# Side-chain choices for a minibinder against the ZMYND11 bromodomain

The target is the bromodomain of mouse zinc finger MYND domain-containing protein 11.

Target sequence: KKKHSNKQEMGTYLRFIVSRMKERAIDLNKKGKDSKHPMYRRLVHSAVDVPTIQEKVNEGKYRSYEEFKADAQLLLHNTVIFYGADSEQADIARMLYKDTCHELDEL

Starting binder sequence: SRRRRDRRRVRRALRRILRRLRRRVVREARRSGMSIEEALEEAALEAFAEALRVMADVLSRYEGEEYGELARDLGEELGRSADEFLEEMESL

In silico complex, binder last:
């Protein structure tokens, strides 16, 4: 059964999911490397981060849940690449992606 | 192995992306009279975003220990490539 048949319903639900992402996200833009290579910090921000995903949700730019999930997955992989698989940031990103997928599956 | 092949593919893509970025930055700085640093700032964002996307695509096909090892290797490769690129741009 289609649970969300229009863009307004999807946008409302995506805003809820992003709110939960923010609750679980400790600032993934940690300042550890920005003093050496400011472009790394801008790269993470401009590629995908939680504020960027929230802006896309608010502007209605996601046309499907699959597009939103793809950005969430990209956030996870970028975090792992940038901070390392063993980092606290990667742990947070993995939990965030798991929760996101769980919420989307319950629709 | 698949992992070794994917690492080589990413490395080639990174070299191609950064070579293209270098050419664009030099051309735009020369044409507009802006500093290399100014031209680099916007163009680099697009280039490194592309690099991260290529890496993420490859990484999405891995799990467990192989995922962590590949992610570490790709992150190190990206860092090394970015450092070399910035050093080259400073010498201009």

All structures here are computed models, and the binding outcomes drawn from them are predictions, not measurements.

## The binding face of helices 2 and 3

What do the mutations S60Y and A71I do to the starting binder's hold on the target?

Result: They are predicted to impair binding. Binder S60, on helix 2, only grazes target Q73 and H77, while A71, on helix 3, grazes target V80 and I81. The bulkier variant cannot be placed reliably, so crowding is only a possible explanation. The starting design remains the incumbent, the best so far and the basis for the next variant.

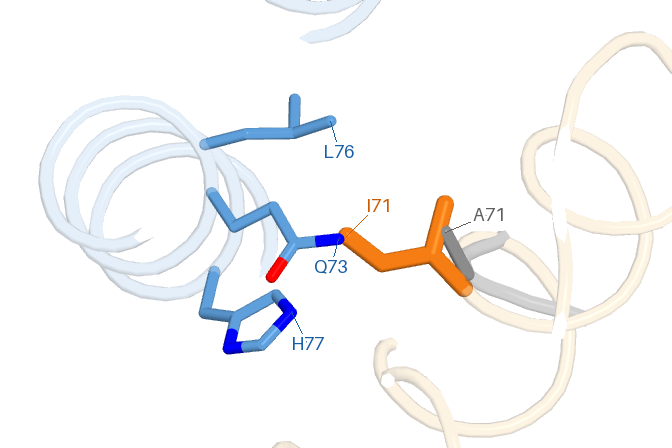
A71I near target Q73, L76 and H77, with the old binder overlaid on the new pose (old side chain gray, new one orange, target residues blue). In every panel, a dashed line is a polar contact in that particular model; a bond that most other predictions lack is treated as absent in the text.

Is the variant with E41M and F48V likely to gain or lose affinity?

Result: It is predicted to lose affinity. On binder helix 2, E41 forms a salt bridge with target R42, and F48 rests against target L43. The mutations remove a charge and an aromatic ring, but no dependable complex emerges to show which matters. The incumbent stays.

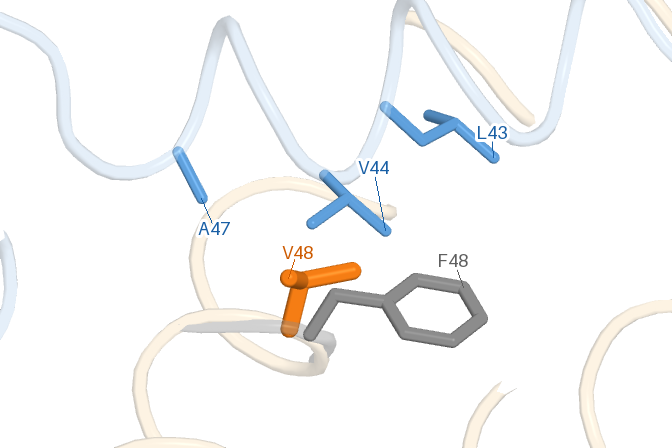
F48V near target L43, V44 and A47, with the old binder overlaid on the new pose.

Is binding worse or better with A56S and A82W?

Result: Far better, by prediction. Binder S56 keeps alanine's contact with target H77 and adds a hydrogen bond to it. Binder A82 reaches only target Y40, whereas tryptophan spreads across M39, Y40 and L43. Binder F48 also picks up target Y40. Both the polar bond and the extra hydrophobic burial plausibly help, and this variant becomes the incumbent.

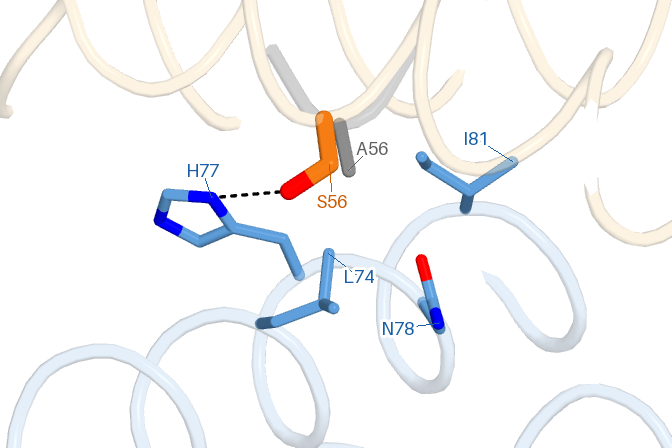
A56S beside target L74, H77, N78 and I81.

## Helix 3 and the target's Y40, I81 and F82

What do G75R, L78N and L86F do to binding?

Result: They greatly enhance predicted binding. Binder G75 hardly reaches the target, but arginine lies against target I81 and F82, probably using its long aliphatic stem. Binder N78 replaces leucine's packing against target Y40 with a hydrogen bond. At binder position 86, contact moves from target H37 to M39 and Y40, suitable partners for an aromatic ring. The mutations share the credit, and all are carried forward.

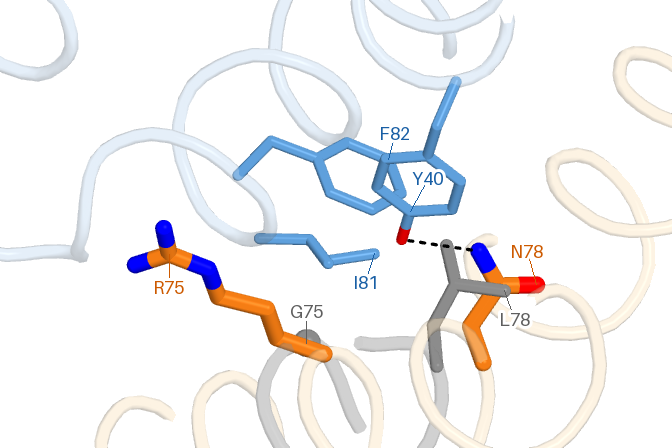
G75R and L78N with target Y40, I81 and F82.

Is the variant with Y67L, A71V and R75I likely to gain or lose affinity?

Result: A large loss is predicted. In the incumbent, Y67 hydrogen-bonds to target H77 and touches V80, binder A71 sits against target V80 and I81, and binder R75 covers target I81 and F82. Branched aliphatic residues might seem suited to this largely hydrophobic surface, yet the variant has no reliable binding arrangement and is dropped.

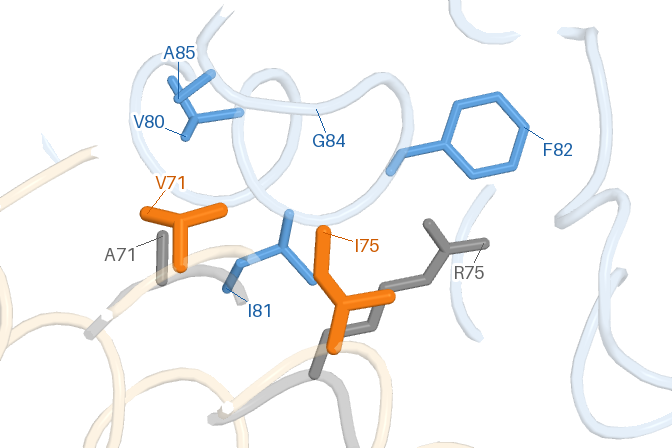
R75I and A71V with target V80, I81, F82, G84 and A85.

Is binding worse or better with A71L, R75I and W82I?

Result: Far worse in the prediction. The variant enlarges binder A71 beside target V80 and I81, shortens the side chain over target I81 and F82, and removes the ring covering target Y40 and L43. A poorer shape match is plausible, though the complex is too uncertain to confirm it. The incumbent stays.

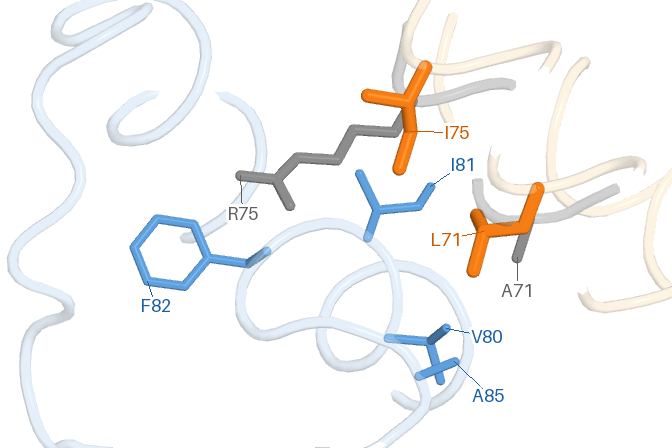
A71L and R75I with target V80, I81, F82 and A85.

## The middle of helix 2 and the flanks of helix 3

What do A49Q and D83E do to binding?

Result: They are predicted to enhance it. Binder A49 only brushes target A47, while the longer glutamine packs against it and hydrogen-bonds to its backbone. Binder D83 grazes target H37, and E83 makes no lasting contact. The contacts point to Q49, although the pair is not separated. Both mutations enter the incumbent.

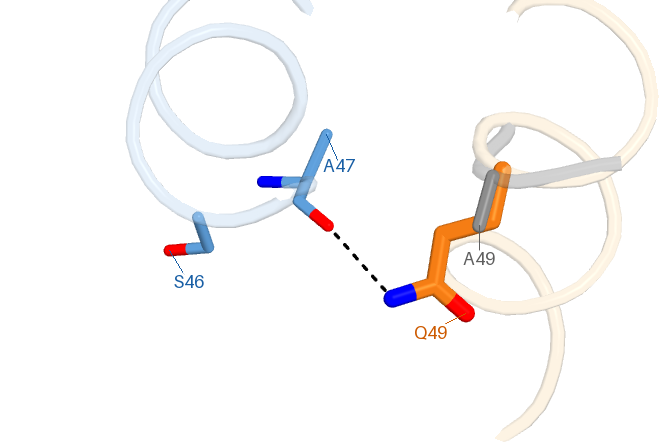
A49Q beside target S46 and A47.

Is the variant with Y67F and F86L likely to gain or lose affinity?

Result: Likely neither; predicted affinity holds. Binder F67 loses the hydrogen bond to target H77 but still packs against H77 and V80. Binder L86 keeps only target H37, where the incumbent's F86 covers H37, M39 and Y40. A new hydrogen bond from binder R75 to the backbone of target F82 may compensate. Neither mutation is kept.

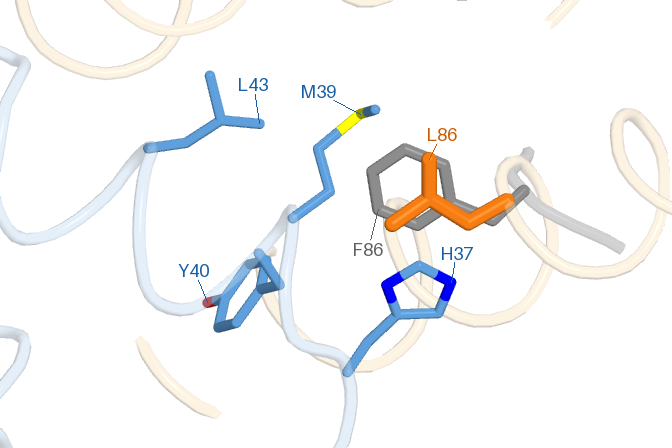
F86L with target H37, M39, Y40 and L43.

Is binding worse or better with L45V, L52R and F86Y?

Result: Modelled binding is far worse. Binder V45 keeps target L43 but loses S46, and binder Y86 keeps target M39 while trading H37 and Y40 for L43. Binder L52 lies against target L74 and N78; arginine instead reaches target A47, V48 and F82 and hydrogen-bonds to target N78. Burying its charge may cost more than those contacts repay. The incumbent stays.

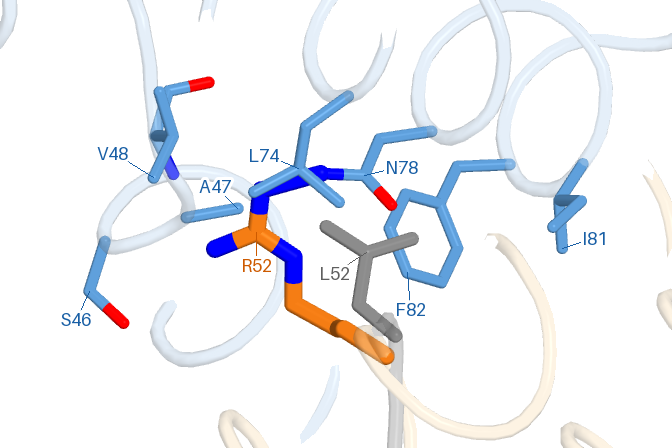
L52R among target A47, V48, L74, N78 and F82.

What do Q49N, G68L and E87D do to binding?

Result: They severely impair predicted binding. Binder N49, a methylene shorter than glutamine, loses the hydrogen bond to the backbone of target A47. Binder L68, like glycine, only skims target A85. Binder D87 gains a salt bridge to target K36 and a hydrogen bond to H37, where E87 has no steady partner. These gains apparently fall short, and the variant is dropped.

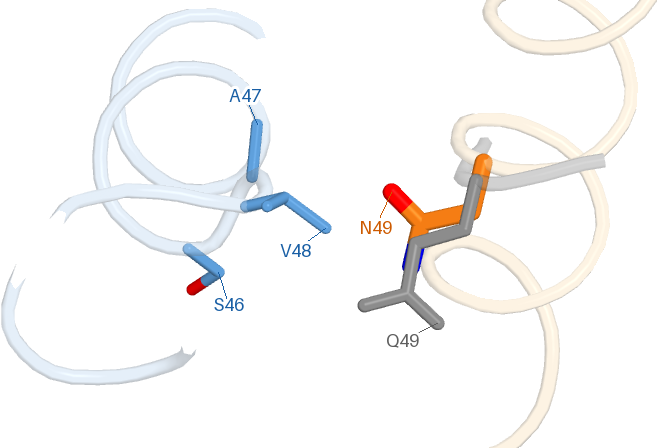
Q49N beside target S46, A47 and V48.

Is the variant with L52W and A71M likely to gain or lose affinity?

Result: It is expected to lose a great deal. Binder L52 already fits against target L74 and N78, and binder A71 against target I81. Enlarging both may overfill the interface, but there is no trustworthy pose to inspect. The incumbent stays.

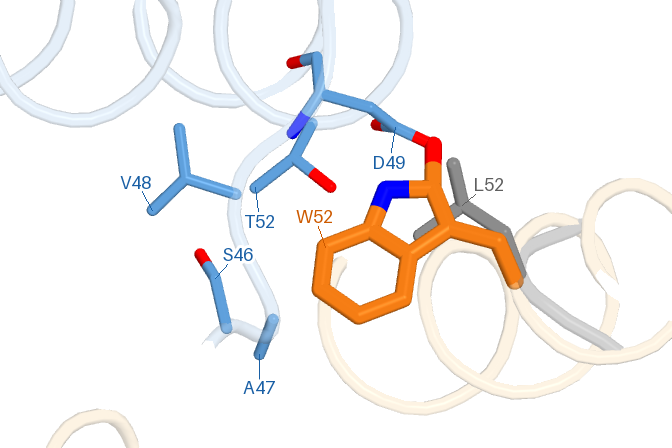
L52W near target S46, A47, V48, D49 and T52, with the old binder overlaid on the new pose.

Is binding worse or better with Y62R, E66A and G79I?

Result: Worse, by prediction. Binder positions 62, in a loop, and 66, on helix 3, have no steady target contact before or after. Binder G79 lightly touches target Y40, while isoleucine presses against D34 and Y40. Meanwhile binder Q49 loses target A47, suggesting that the added bulk shifts the binder. None of these mutations is kept.

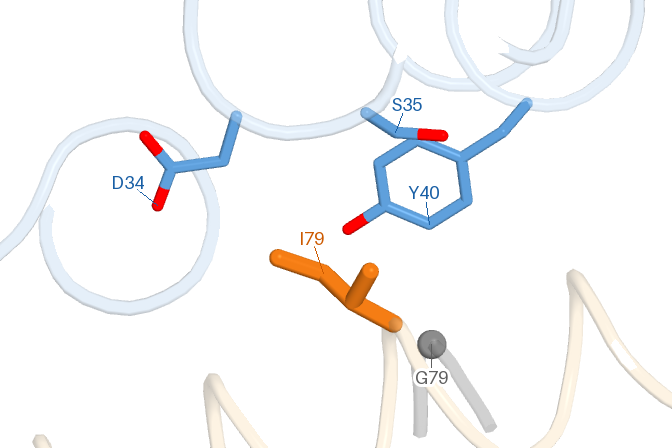
G79I with target D34, S35 and Y40.

## Contacts along the target's M39 to A47 helix

What do E41T and L52W do to binding?

Result: They are predicted to impair it severely. Binder T41 gives up glutamate's packing against target M39 and its salt bridge with R42. Binder W52 keeps target L74 and N78 and adds F82, but binder F48 loses that same F82, and binder Q49 loses its bond to target A47. The large ring may displace its neighbours. The incumbent stays.

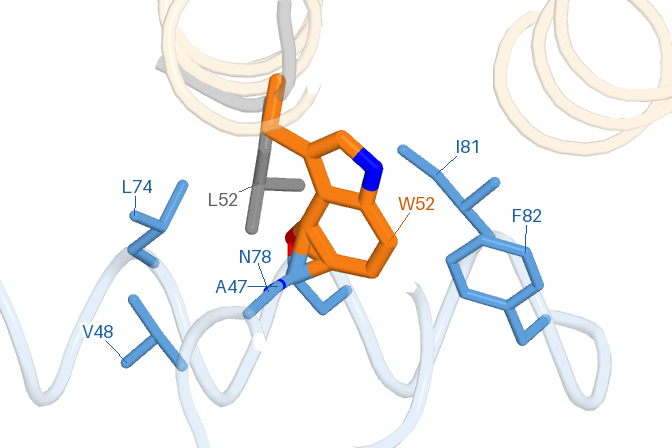
L52W among target A47, V48, L74, N78, I81 and F82.

Is the variant with R15K, L45V and G68L likely to gain or lose affinity?

Result: Computed affinity falls sharply. Binder position 15, on helix 1, has no steady target contact either way, and position 68 still only skims target A85. Binder V45 keeps target S46 but loses L43, while binder F48 loses its packing, and Q49 its hydrogen bond, with target A47. Valine may be too short here, though G68L could also contribute. The variant is dropped.

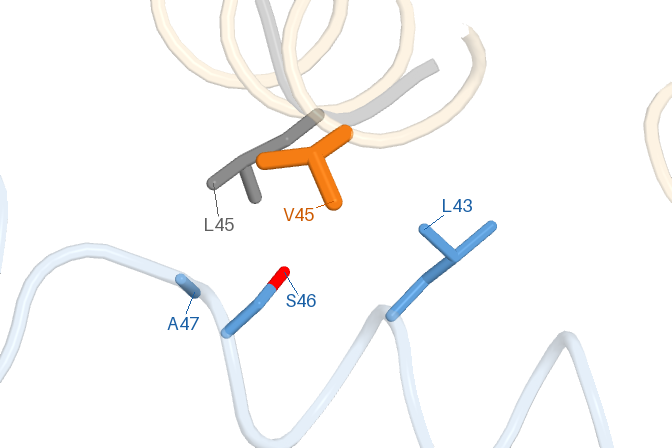
L45V beside target L43, S46 and A47.

Is binding worse or better with binder mutations N78L and G79L?

Result: Worse in the model. Binder position 78 exchanges its hydrogen bond to target Y40 for packing against target F82. Binder L79 meets target D34, S35 and Y40, where glycine only grazes Y40. Binder L45, however, loses target L43 and S46. As with G79I, bulk on helix 3 may unsettle helix 2. The incumbent stays.

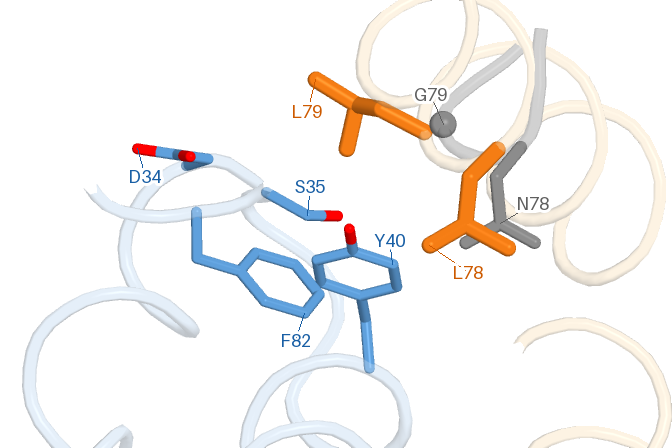
G79L and N78L with target D34, S35, Y40 and F82.

## The rim and the patch around target H77

What do E41D, S56H and R75F do to binding?

Result: They impair predicted binding. Binder D41 keeps the salt bridge to target R42 but loses M39. Binder H56 still hydrogen-bonds to target H77 and adds Q73 and L74. Binder F75 extends beyond target I81 and F82 to K36, Y83 and G84. These broader contacts do not explain the decline, although binder F48, R53 and Y67 each lose some packing. The variant is dropped.

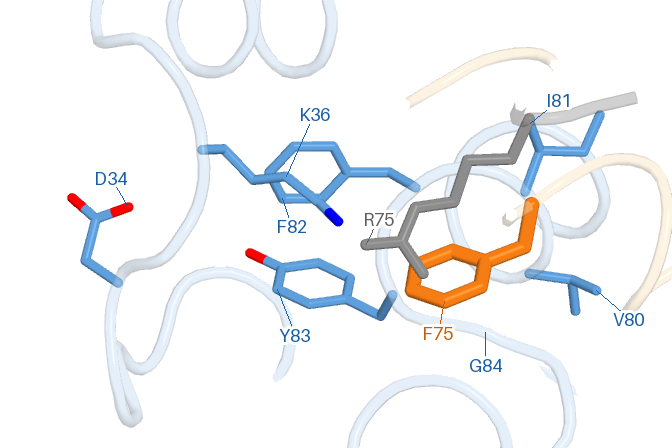
R75F among target K36, I81, F82, Y83 and G84.

Is the variant with E41K and S60Q likely to gain or lose affinity?

Result: Likely neither; affinity is expected to hold. Binder K41 loses the salt bridge to target R42 and scarcely touches M39. Binder Q60, like serine, only grazes target Q73 and H77. Tolerance of a charge reversal suggests that this salt bridge contributes little. The incumbent is unchanged.

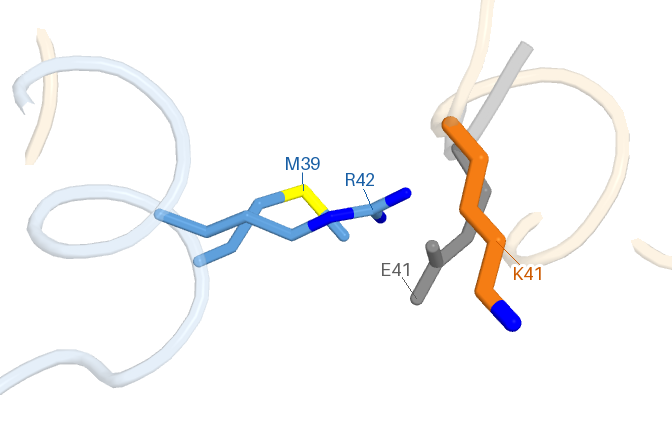
E41K beside target M39 and R42.

Is binding worse or better with G68M and F86T?

Result: Predicted binding is worse. Binder M68 reaches target A85 and D86, where glycine only skims A85, but binder L59 and Y67 lose target I81 and V80, respectively. Binder T86 retains target H37 while giving up M39 and Y40. The lost hydrophobic packing probably outweighs the new contacts, and neither mutation is kept.

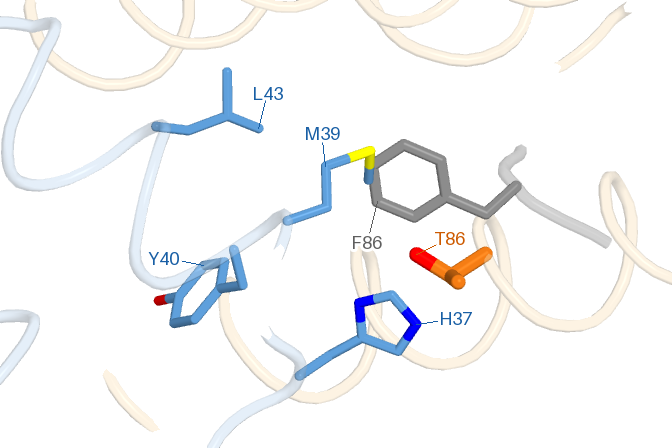
F86T with target H37, M39, Y40 and L43.

What do L40M, L59K and W82Y do to binding?

Result: They are predicted to impair it greatly. Binder L40 rests on target M39, binder L59 on target H77 and I81, and binder W82 on target Y40 and L43. A new charge and a smaller ring could both weaken this packing, but the variant cannot be placed with confidence. The incumbent stays.

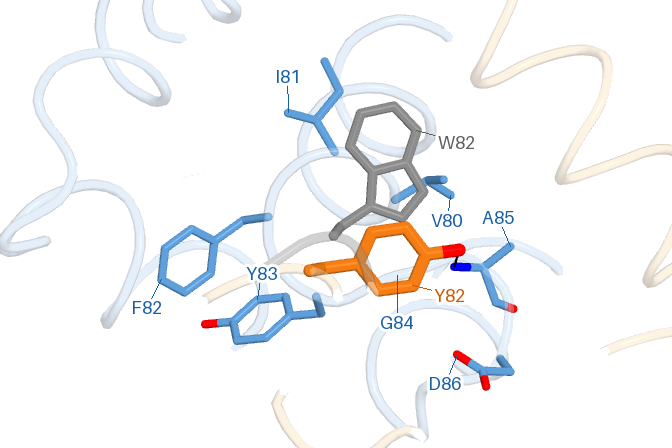
W82Y near target V80, I81, F82 and Y83, with the old binder overlaid on the new pose.

## The whole interface

The best design overall carries A49Q, A56S, G75R, L78N, A82W, D83E and L86F. It is predicted to bind far better than the starting design, and its interface is modelled with confidence.

Best binder sequence: SRRRRDRRRVRRALRRILRRLRRRVVREARRSGMSIEEALEEAALEAFQEALRVMSDVLSRYEGEEYGELARDLREENGRSWEEFFEEMESL

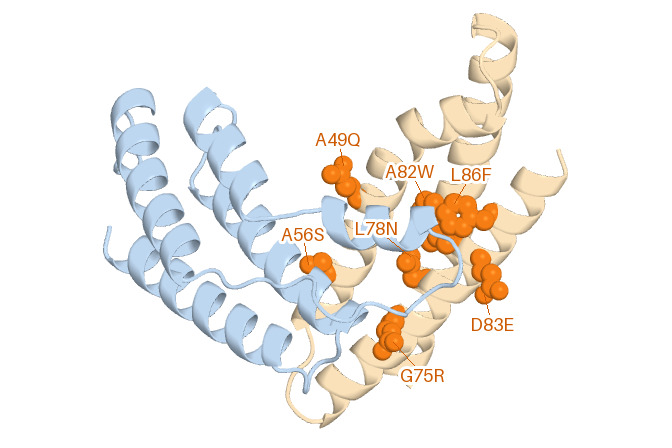
The whole final complex, with the target pale blue, the binder pale orange and side chains that differ from the start as orange spheres.

The predictions favor a hydrophobic face spanning two target patches, one around M39, Y40 and L43 and the other running from L74 to F82. Binder helix 2 supplies leucines at 45, 52 and 59, with F48 bridging the patches. Helix 3 supplies tryptophan at 82, the long arginine side chain at 75 and aromatic rings at 67 and 86. They also favor polar side chains of suitable reach: binder Q49 to the backbone of target A47, binder S56 to target H77, and binder N78 to target Y40. The binder's E41 salt bridge and Y67 hydroxyl appear dispensable, and leucine at 86 is tolerated alongside Y67F.

On the binder, the predictions argue against enlarging G68, A71 or G79, putting arginine or tryptophan at 52, shortening L45 or Q49, and replacing R75 or W82 with the alternatives tried. Because every variant combines mutations, these preferences are inferences. Across them, an added contact looks most useful when it leaves the binder's established packing largely in place.